A lysine stands near the start of the target's first helix, a positive charge on a face that is otherwise largely greasy, with phenylalanine and tryptophan further along. The target is a bacterial integral membrane protein, and the binder is a small protein of two helices joined by a loop. Every structure and outcome below is a model's prediction, and none has been tested by experiment.

Target sequence: MHIQVKVLIFATGWMVFRAIGSGLFLTLGAIGSDRSAPSVWNIAFIGDFVIGTTALFLAYKVWKNPSAFLWGILLAWNAVGIFDLFGALSHSFGAPFSPFPEIGINEISIRMILTLNTFIQSIALLLMFRPQVKAYFKL
Starting binder sequence: DDDAEDEADLAQMLSIMLKAVGVIPHPSGSSAKDWAKVLKYMKELYDHFLEVVKKDDERDERRREKALQ

Backbone model:
Amino acid sequence: MHIQVKVLIFATGWMVFRAIGSGLFLTLGAIGSDRSAPSVWNIAFIGDFVIGTTALFLAYKVWKNPSAFLWGILLAWNAVGIFDLFGALSHSFGAPFSPFPEIGINEISIRMILTLNTFIQSIALLLMFRPQVKAYFKL
Amino acid sequence: DDDAEDEADLAQMLSIMLKAVGVIPHPSGSSAKDWAKVLKYMKELYDHFLEVVKKDDERDERRREKALQ
Repeated sequence: MHIQVKVLIFATGWMVFRAIGSGLFLTLGAIGSDRSAPSVWNIAFIGDFVIGTTALFLAYKVWKNPSAFLWGILLAWNAVGIFDLFGALSHSFGAPFSPFPEIGINEISIRMILTLNTFIQSIALLLMFRPQVKAYFKL
Repeated sequence: DDDAEDEADLAQMLSIMLKAVGVIPHPSGSSAKDWAKVLKYMKELYDHFLEVVKKDDERDERRREKALQ
């Protein structure tokens, strides 16, 4: 297995952390916590939760059962995941929030983690078009 | 061995990603210095990614050349 495929699997699985953060903020919103995000964030949190909860399964499928069909699913998954992050970045400027400023989770750190994850998922998308990676998926 | 080298390259990528995450929780708010730290690690990650891709392409070229001997 090419290292470029191993990097793709790793970057895909990394997105599991989006489910943890989004699950927390969807829960805080549902219970009416004063730490909750503005409601306009909810579509971005839902997207993060869907991407994050499917991340480990897709990483496993890329590892054990690659196919041209899986490549198409993963392409759509990465496109949706990046679009969702752009939506979250937009809300981070238009409707910022600082839920846990005492431990450094504020509007700036939220923008930084969104930027970092957008960068990582963009690397994964670029890897999908490498000749060695397309060959692995039987394209 | 290529697998041992691959494990080291992945461990380095994880290390850079965790360093970037580690500088994100800052209580003092926004400044150019805070963003410079995050951008530094993102650049290190990208440079490492390009090096890994280049190394893998060179491995393929060596395998192709050996197969033609």

In the starting model, binder Asp3 and Asp6 form salt bridges with target Lys6. Leucines and methionines from both binder helices cover Phe10, Trp14 and Phe119, while Asp56, Asp57 and Asp60, near the binder's C-terminal end, reach the polar residues His2, Gln4, Arg130 and Gln132. This is the first working design.

Trial 1 combines D6Q, L14M and P27K. On helix 1, Asp6 packs against target Ile3 and pairs with Lys6, and Leu14 covers Phe10; Pro27, in the loop, only grazes Gly104. Predicted affinity is far lower, and the working design stands. Gln6 keeps a hydrogen bond to Lys6 and Met14 still covers Phe10, but Asp3 loses its salt bridge while Glu7 gains one. The likely cost is the charge at position 6, since glutamine is neutral.

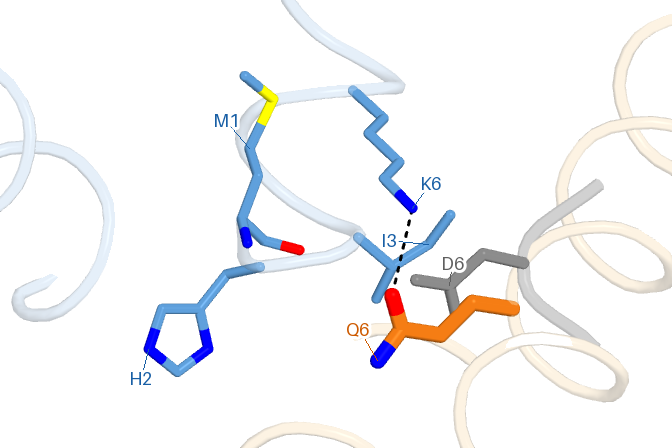
Close-up of D6Q, old side chain gray, new one orange, with the target's Met1, His2, Ile3 and Lys6 in blue. The close-ups each come from a single predicted structure, whose polar contacts are dashed; the description keeps to bonds found in a majority of the models.

Trial 2 brings M13Y, M42W and L45F. Met13 lies on Val7 of the target; Met42 touches Thr115 and Phe119, and Leu45 touches Phe119 and Ile123, both from helix 2. The modelled interaction becomes much weaker, so nothing is carried forward. The model finds no placement it trusts, leaving no new contacts to read. Three bulkier aromatic rings may simply be too much for this packed surface.

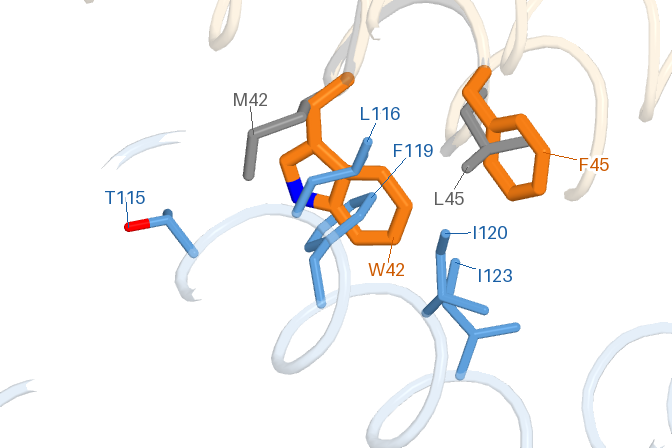
Close-up of M42W and L45F, laid onto the earlier design's pose, with target Thr115, Leu116, Phe119, Ile120 and Ile123.

Trial 3 tests L14F, L45P and V53P. Leu14 sits on Phe10, Leu45 on Phe119 and Ile123, and Val53, late in helix 2, on Gln4. Predicted affinity drops steeply and the working design is kept. Again no reliable pose emerges. Proline disrupts helices, and two of them in helix 2 are a plausible cause, though L14F cannot be judged separately.

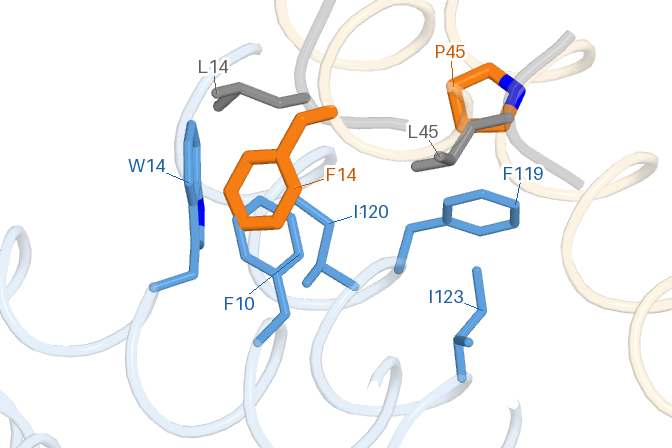
Close-up of L14F and L45P, laid onto the earlier design's pose, with target Phe10, Trp14, Phe119, Ile120 and Ile123.

Trial 4 makes A20L, F49V and V53Y. Ala20 is a small residue against Leu116 of the target, Phe49 spans Ile123 and Leu127, and Val53 meets Gln4. The outcome is a far weaker modelled interaction, and all three replacements are dropped. With no dependable pose, the contacts cannot say which one matters. Extra bulk at positions 20 and 53 is one possible reason.

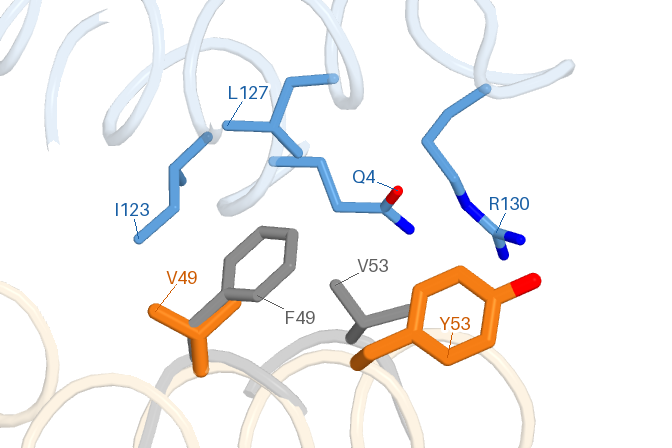
Close-up of V53Y and F49V, laid onto the earlier design's pose, with target Gln4, Ile123, Leu127 and Arg130.

Trial 5 returns to position 6 with D6S, alongside V21A and R63A. Asp6 holds Lys6 and Ile3, Val21 rests on Trp14, and Arg63 only brushes His2. Predicted affinity is much lower; the working design does not change. Ser6 hydrogen-bonds to Lys6 but carries no charge, Ala21 leaves Trp14, and Leu10 lets go of Ile3. Lost charge and lost greasy cover probably both contribute.

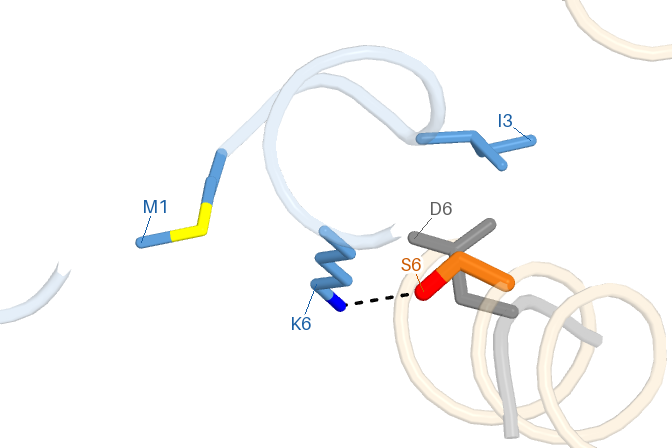
Close-up of D6S, with target Met1, Ile3 and Lys6.

Trial 6 combines L14P, M17L and D56E. Leu14 covers Phe10, Met17 reaches Phe10, Trp14 and Ile120, and Asp56 hydrogen-bonds to His2 and Gln4 while packing on Ile3. The modelled interaction collapses to something far weaker, and the replacements are set aside. No trustworthy pose remains. A proline within helix 1 is the simplest suspect, but the other two are not cleared.

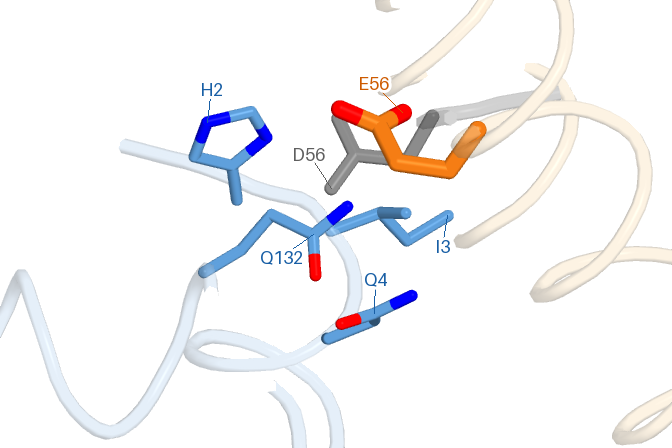
Close-up of D56E, with target His2, Ile3, Gln4 and Gln132.

Trial 7 places L10A, L45P and D57E together. Leu10 packs on Ile3, Lys6 and Val7; Leu45 on Phe119 and Ile123; Asp57 bridges to Arg130 and hydrogen-bonds to Gln132. Predicted affinity is far lower, so the working design stays. The binder shifts: Glu57 keeps the Arg130 bridge but loses Gln132, Ala10 reaches only Ile3, and both Asp3 and Asp6 lose their salt bridges with Lys6. Smaller grease at position 10 and a helix-disrupting proline may together loosen the fit.

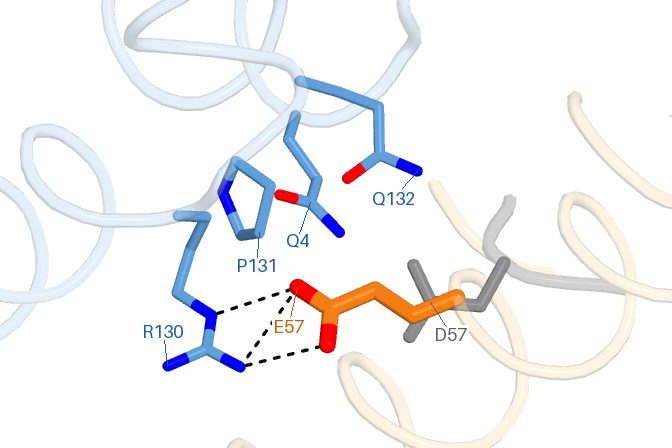
Close-up of D57E, with target Gln4, Arg130, Pro131 and Gln132.

Trial 8 tries D6W, V53N and D57N. Asp6 pairs with Lys6, Val53 touches Gln4, and Asp57 pairs with Arg130. The result is a much weaker predicted interaction, and none of the three is retained. The model gives no firm pose. Two of the replacements remove negative charges that face positive target residues, which is a likely part of the loss.

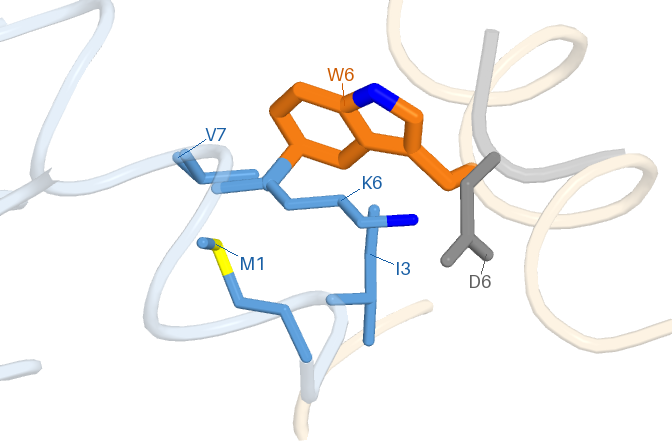
Close-up of D6W, with target Met1, Ile3, Lys6 and Val7.

Trial 9 introduces A20R, R59Q and D60G. Ala20 sits on Leu116, Arg59 scarcely meets Ile3, and Asp60 hydrogen-bonds to Gln132. Predicted affinity falls a long way and the working design holds. The pose is again unreliable. A long, charged arginine against greasy Leu116 is an unfavorable match, while glycine also removes the side chain that reached Gln132.

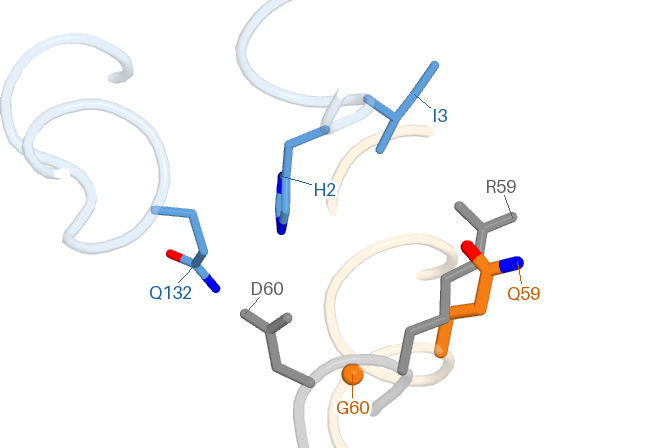
Close-up of D60G and R59Q, with target His2, Ile3 and Gln132.

Trial 10 changes helix 2 only, with Y46A, F49V and D60E. Tyr46 packs on Phe119, Phe49 on Ile123 and Leu127, and Asp60 hydrogen-bonds to Gln132. Predicted affinity is higher, and all three replacements enter the working design. Ala46 still touches Phe119, Val49 keeps Ile123 but not Leu127, and Glu60 now lies against His2. The contacts shrink overall, so they do not explain the gain.

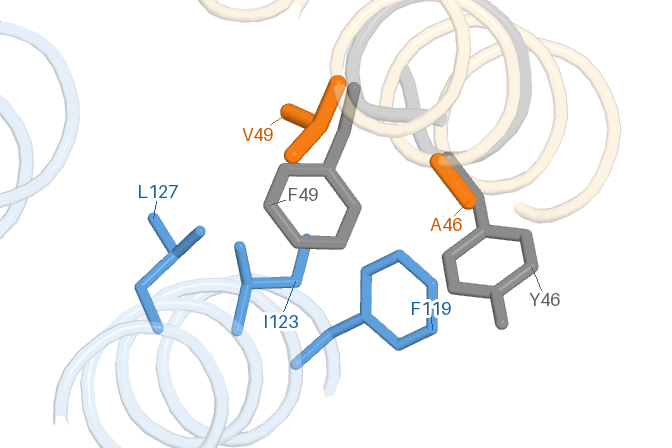
Close-up of F49V and Y46A, with target Phe119, Ile123 and Leu127.

Trial 11 starts from that updated design and adds I24L, W35F and V53L. Ile24, near the end of helix 1, packs on Ser109, Met112 and Ile113; Trp35 spans Arg111, Met112 and Thr115; Val53 touches Gln4. The modelled interaction is weaker, though not drastically, and the working design is unchanged. Leu24 keeps its contacts and Leu53 adds Arg130, but Phe35 holds only Met112. The smaller ring's reduced reach is the likeliest reason.

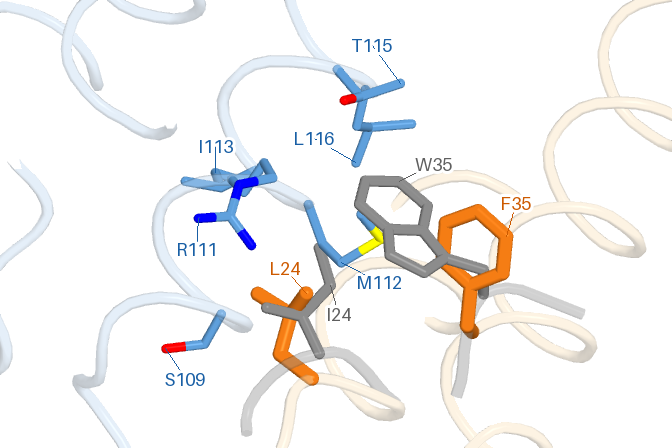
Close-up of I24L and W35F, with target Ser109, Arg111, Met112, Ile113, Thr115 and Leu116.

Trial 12 makes A20K, D34N and V49W. Ala20 covers Leu116, Asp34 only skims Met112, and Val49 packs on Ile123. Predicted affinity is far lower, and the replacements go no further. No settled pose is available. Lysine puts a charge beside Leu116, a plausible problem, although the bulky Trp49 could also contribute.

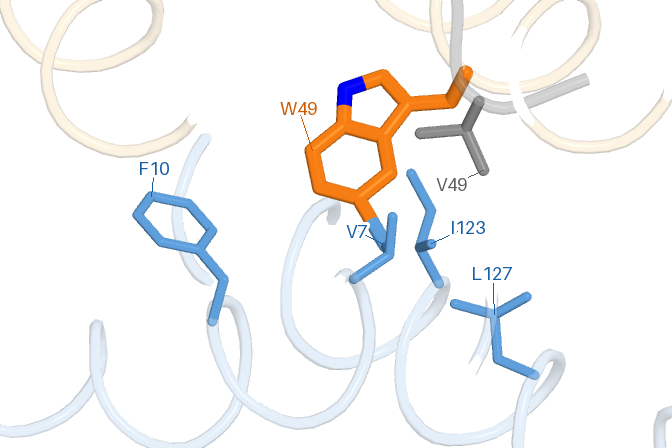
Close-up of V49W, with target Val7, Phe10, Ile123 and Leu127.

Trial 13 pairs P25L and V49F with E61A. Pro25 packs on Gly104, Val49 on Ile123, and Glu61 has no lasting contact. Predicted affinity is essentially level, so the working design stays as it is. Phe49 regains Leu127, Leu25 merely brushes Ile103, and Pro27 moves onto Gly104, while Met13 loses Phe10. These gains and losses may roughly cancel.

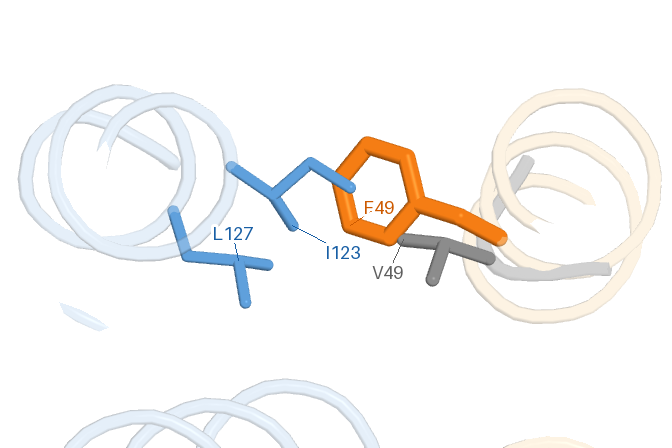
Close-up of V49F, with target Ile123 and Leu127.

Trial 14 applies L10I, D56N and E60A. Leu10 packs on Ile3, Lys6 and Val7, Asp56 holds His2 and Gln4, and Glu60 rests on His2. The modelled interaction is far weaker, and the working design remains. The binder now sits elsewhere on the target: Ile10 meets Leu126 and Phe129, Asn56 meets Trp71, Leu139 and Lys134, and Ala60 meets Leu139. Losing two negative charges may help release the original site, but the contacts do not prove it.

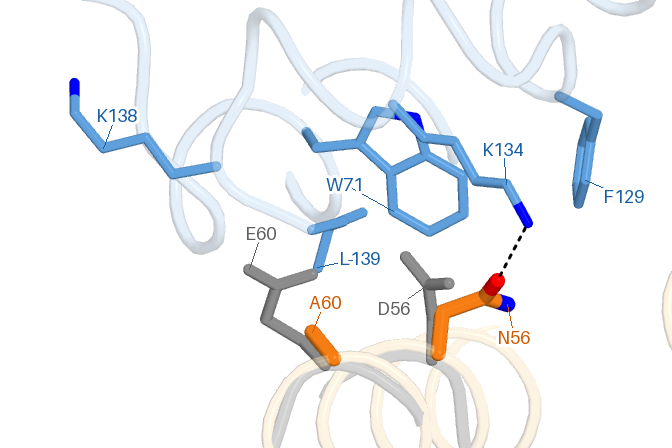
Close-up of D56N and E60A, the old binder laid onto the new pose, with target Trp71, Phe129, Lys134, Lys138 and Leu139.

Trial 15 combines D3E, P25L and S31A. Asp3 bridges to Lys6, Pro25 packs on Gly104, and Ser31, at the start of helix 2, touches nothing steadily. Predicted affinity is higher, and all three replacements join the working design. Glu3 keeps the salt bridge, Ala31 now packs on Ile108, and Pro27 takes over Gly104 as Leu25 leaves it. Nonpolar alanine suits Ile108 better than serine would, a possible share of the gain.

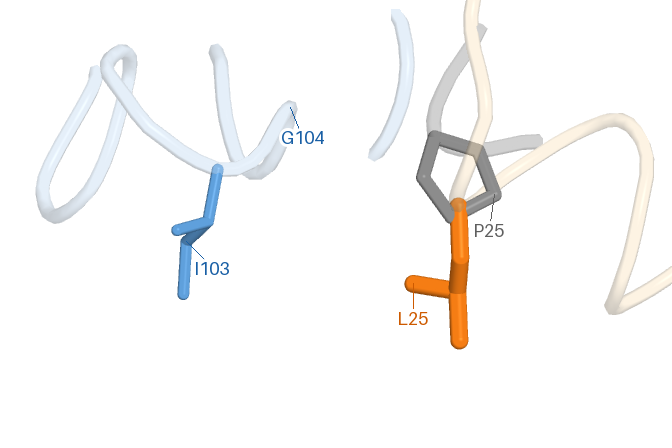
Close-up of P25L, with target Ile103 and Gly104.

Trial 16 tests L10N, M17A and M42E. Leu10 covers Ile3, Lys6 and Val7; Met17 covers Phe10, Trp14 and Ile120; Met42 lies on Thr115 and Phe119. The predicted interaction is weaker, and the working design is retained. Asn10 barely keeps its neighbors, Ala17 holds only Trp14, and Glu42 hydrogen-bonds to the backbone of Leu116. That bond apparently does not repay the lost greasy contact.

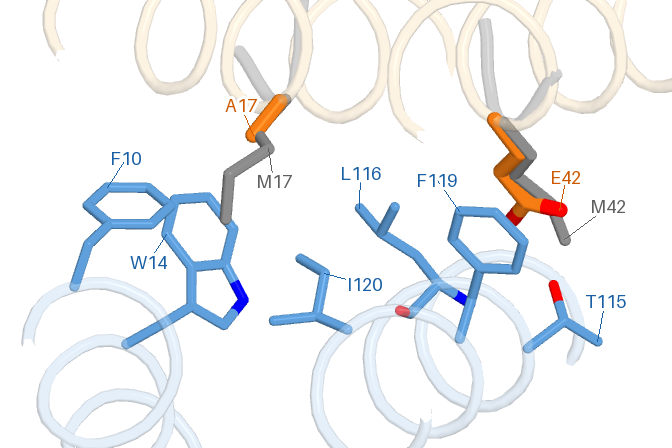
Close-up of M17A and M42E, with target Phe10, Trp14, Thr115, Leu116, Phe119 and Ile120.

Trial 17 makes Q12K, L14R and E51K. Gln12 and Glu51 have no steady contact with the target, while Leu14 packs on Phe10. Predicted affinity barely moves, and the working design stays. Arg14 still covers Phe10, probably with the carbon-rich part of its side chain, and the two new lysines touch nothing.

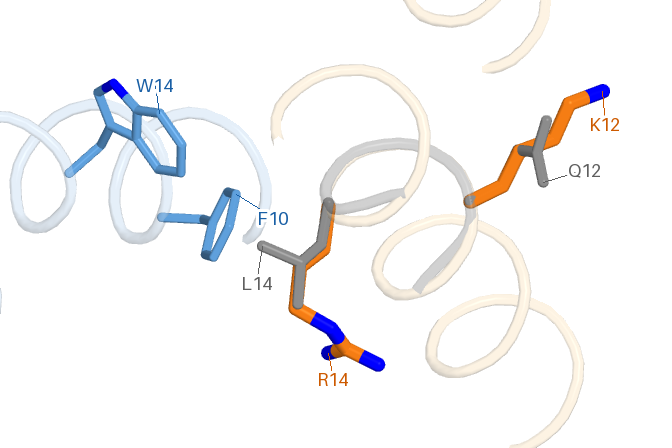
Close-up of L14R and Q12K, with target Phe10 and Trp14.

The best design overall is therefore the one set in trial 15, carrying D3E, P25L, S31A, Y46A, F49V and D60E. Its predicted affinity is far higher than the starting design's.

Final binder sequence: DDEAEDEADLAQMLSIMLKAVGVILHPSGSAAKDWAKVLKYMKELADHVLEVVKKDDEREERRREKALQ

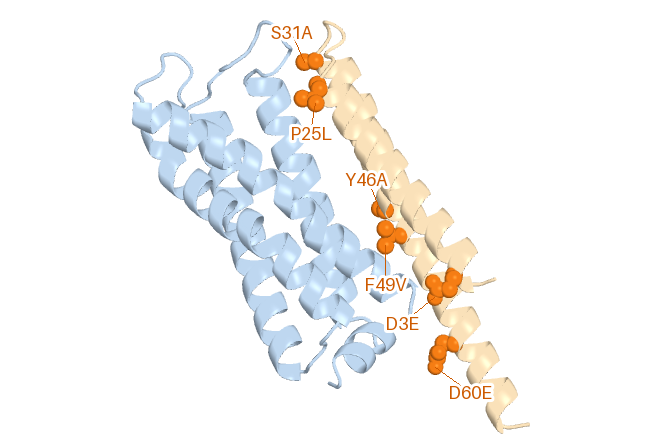
The whole final complex, target pale blue and binder pale orange, with the side chains that differ from the start as orange spheres.

What the predictions favor is a greasy binder center with acids toward the target's charged and polar edge. Position 6 calls for an acid facing Lys6: glutamine, serine and tryptophan all appear in much weaker sets. Position 3 keeps its bridge as either aspartate or glutamate. Aspartates at 56 and 57 serve His2, Gln4, Arg130 and Gln132, and sets that alter them fare badly, even with glutamate.

In the center, Leu10, Met17, Met42 and Leu45 cover the target's greasy helices, and every set replacing them loses predicted affinity. Trp35 and Ile24 look worth keeping, though they were only changed together. Position 20 seems to want a small residue against Leu116, since leucine, arginine and lysine all coincide with lost poses. Val53 is also best left alone on present evidence.

Other places are more forgiving. Position 49 accepts valine or phenylalanine, position 14 tolerates arginine, and alanine at 46 and 31, leucine at 25 and glutamate at 60 all sit in the best design. The main things to avoid are prolines within the helices, neutral substitutes for the acids facing Lys6 and Arg130, and polar side chains where Leu10 and Met42 pack. Because replacements came in threes, most of these lessons remain probable, not isolated.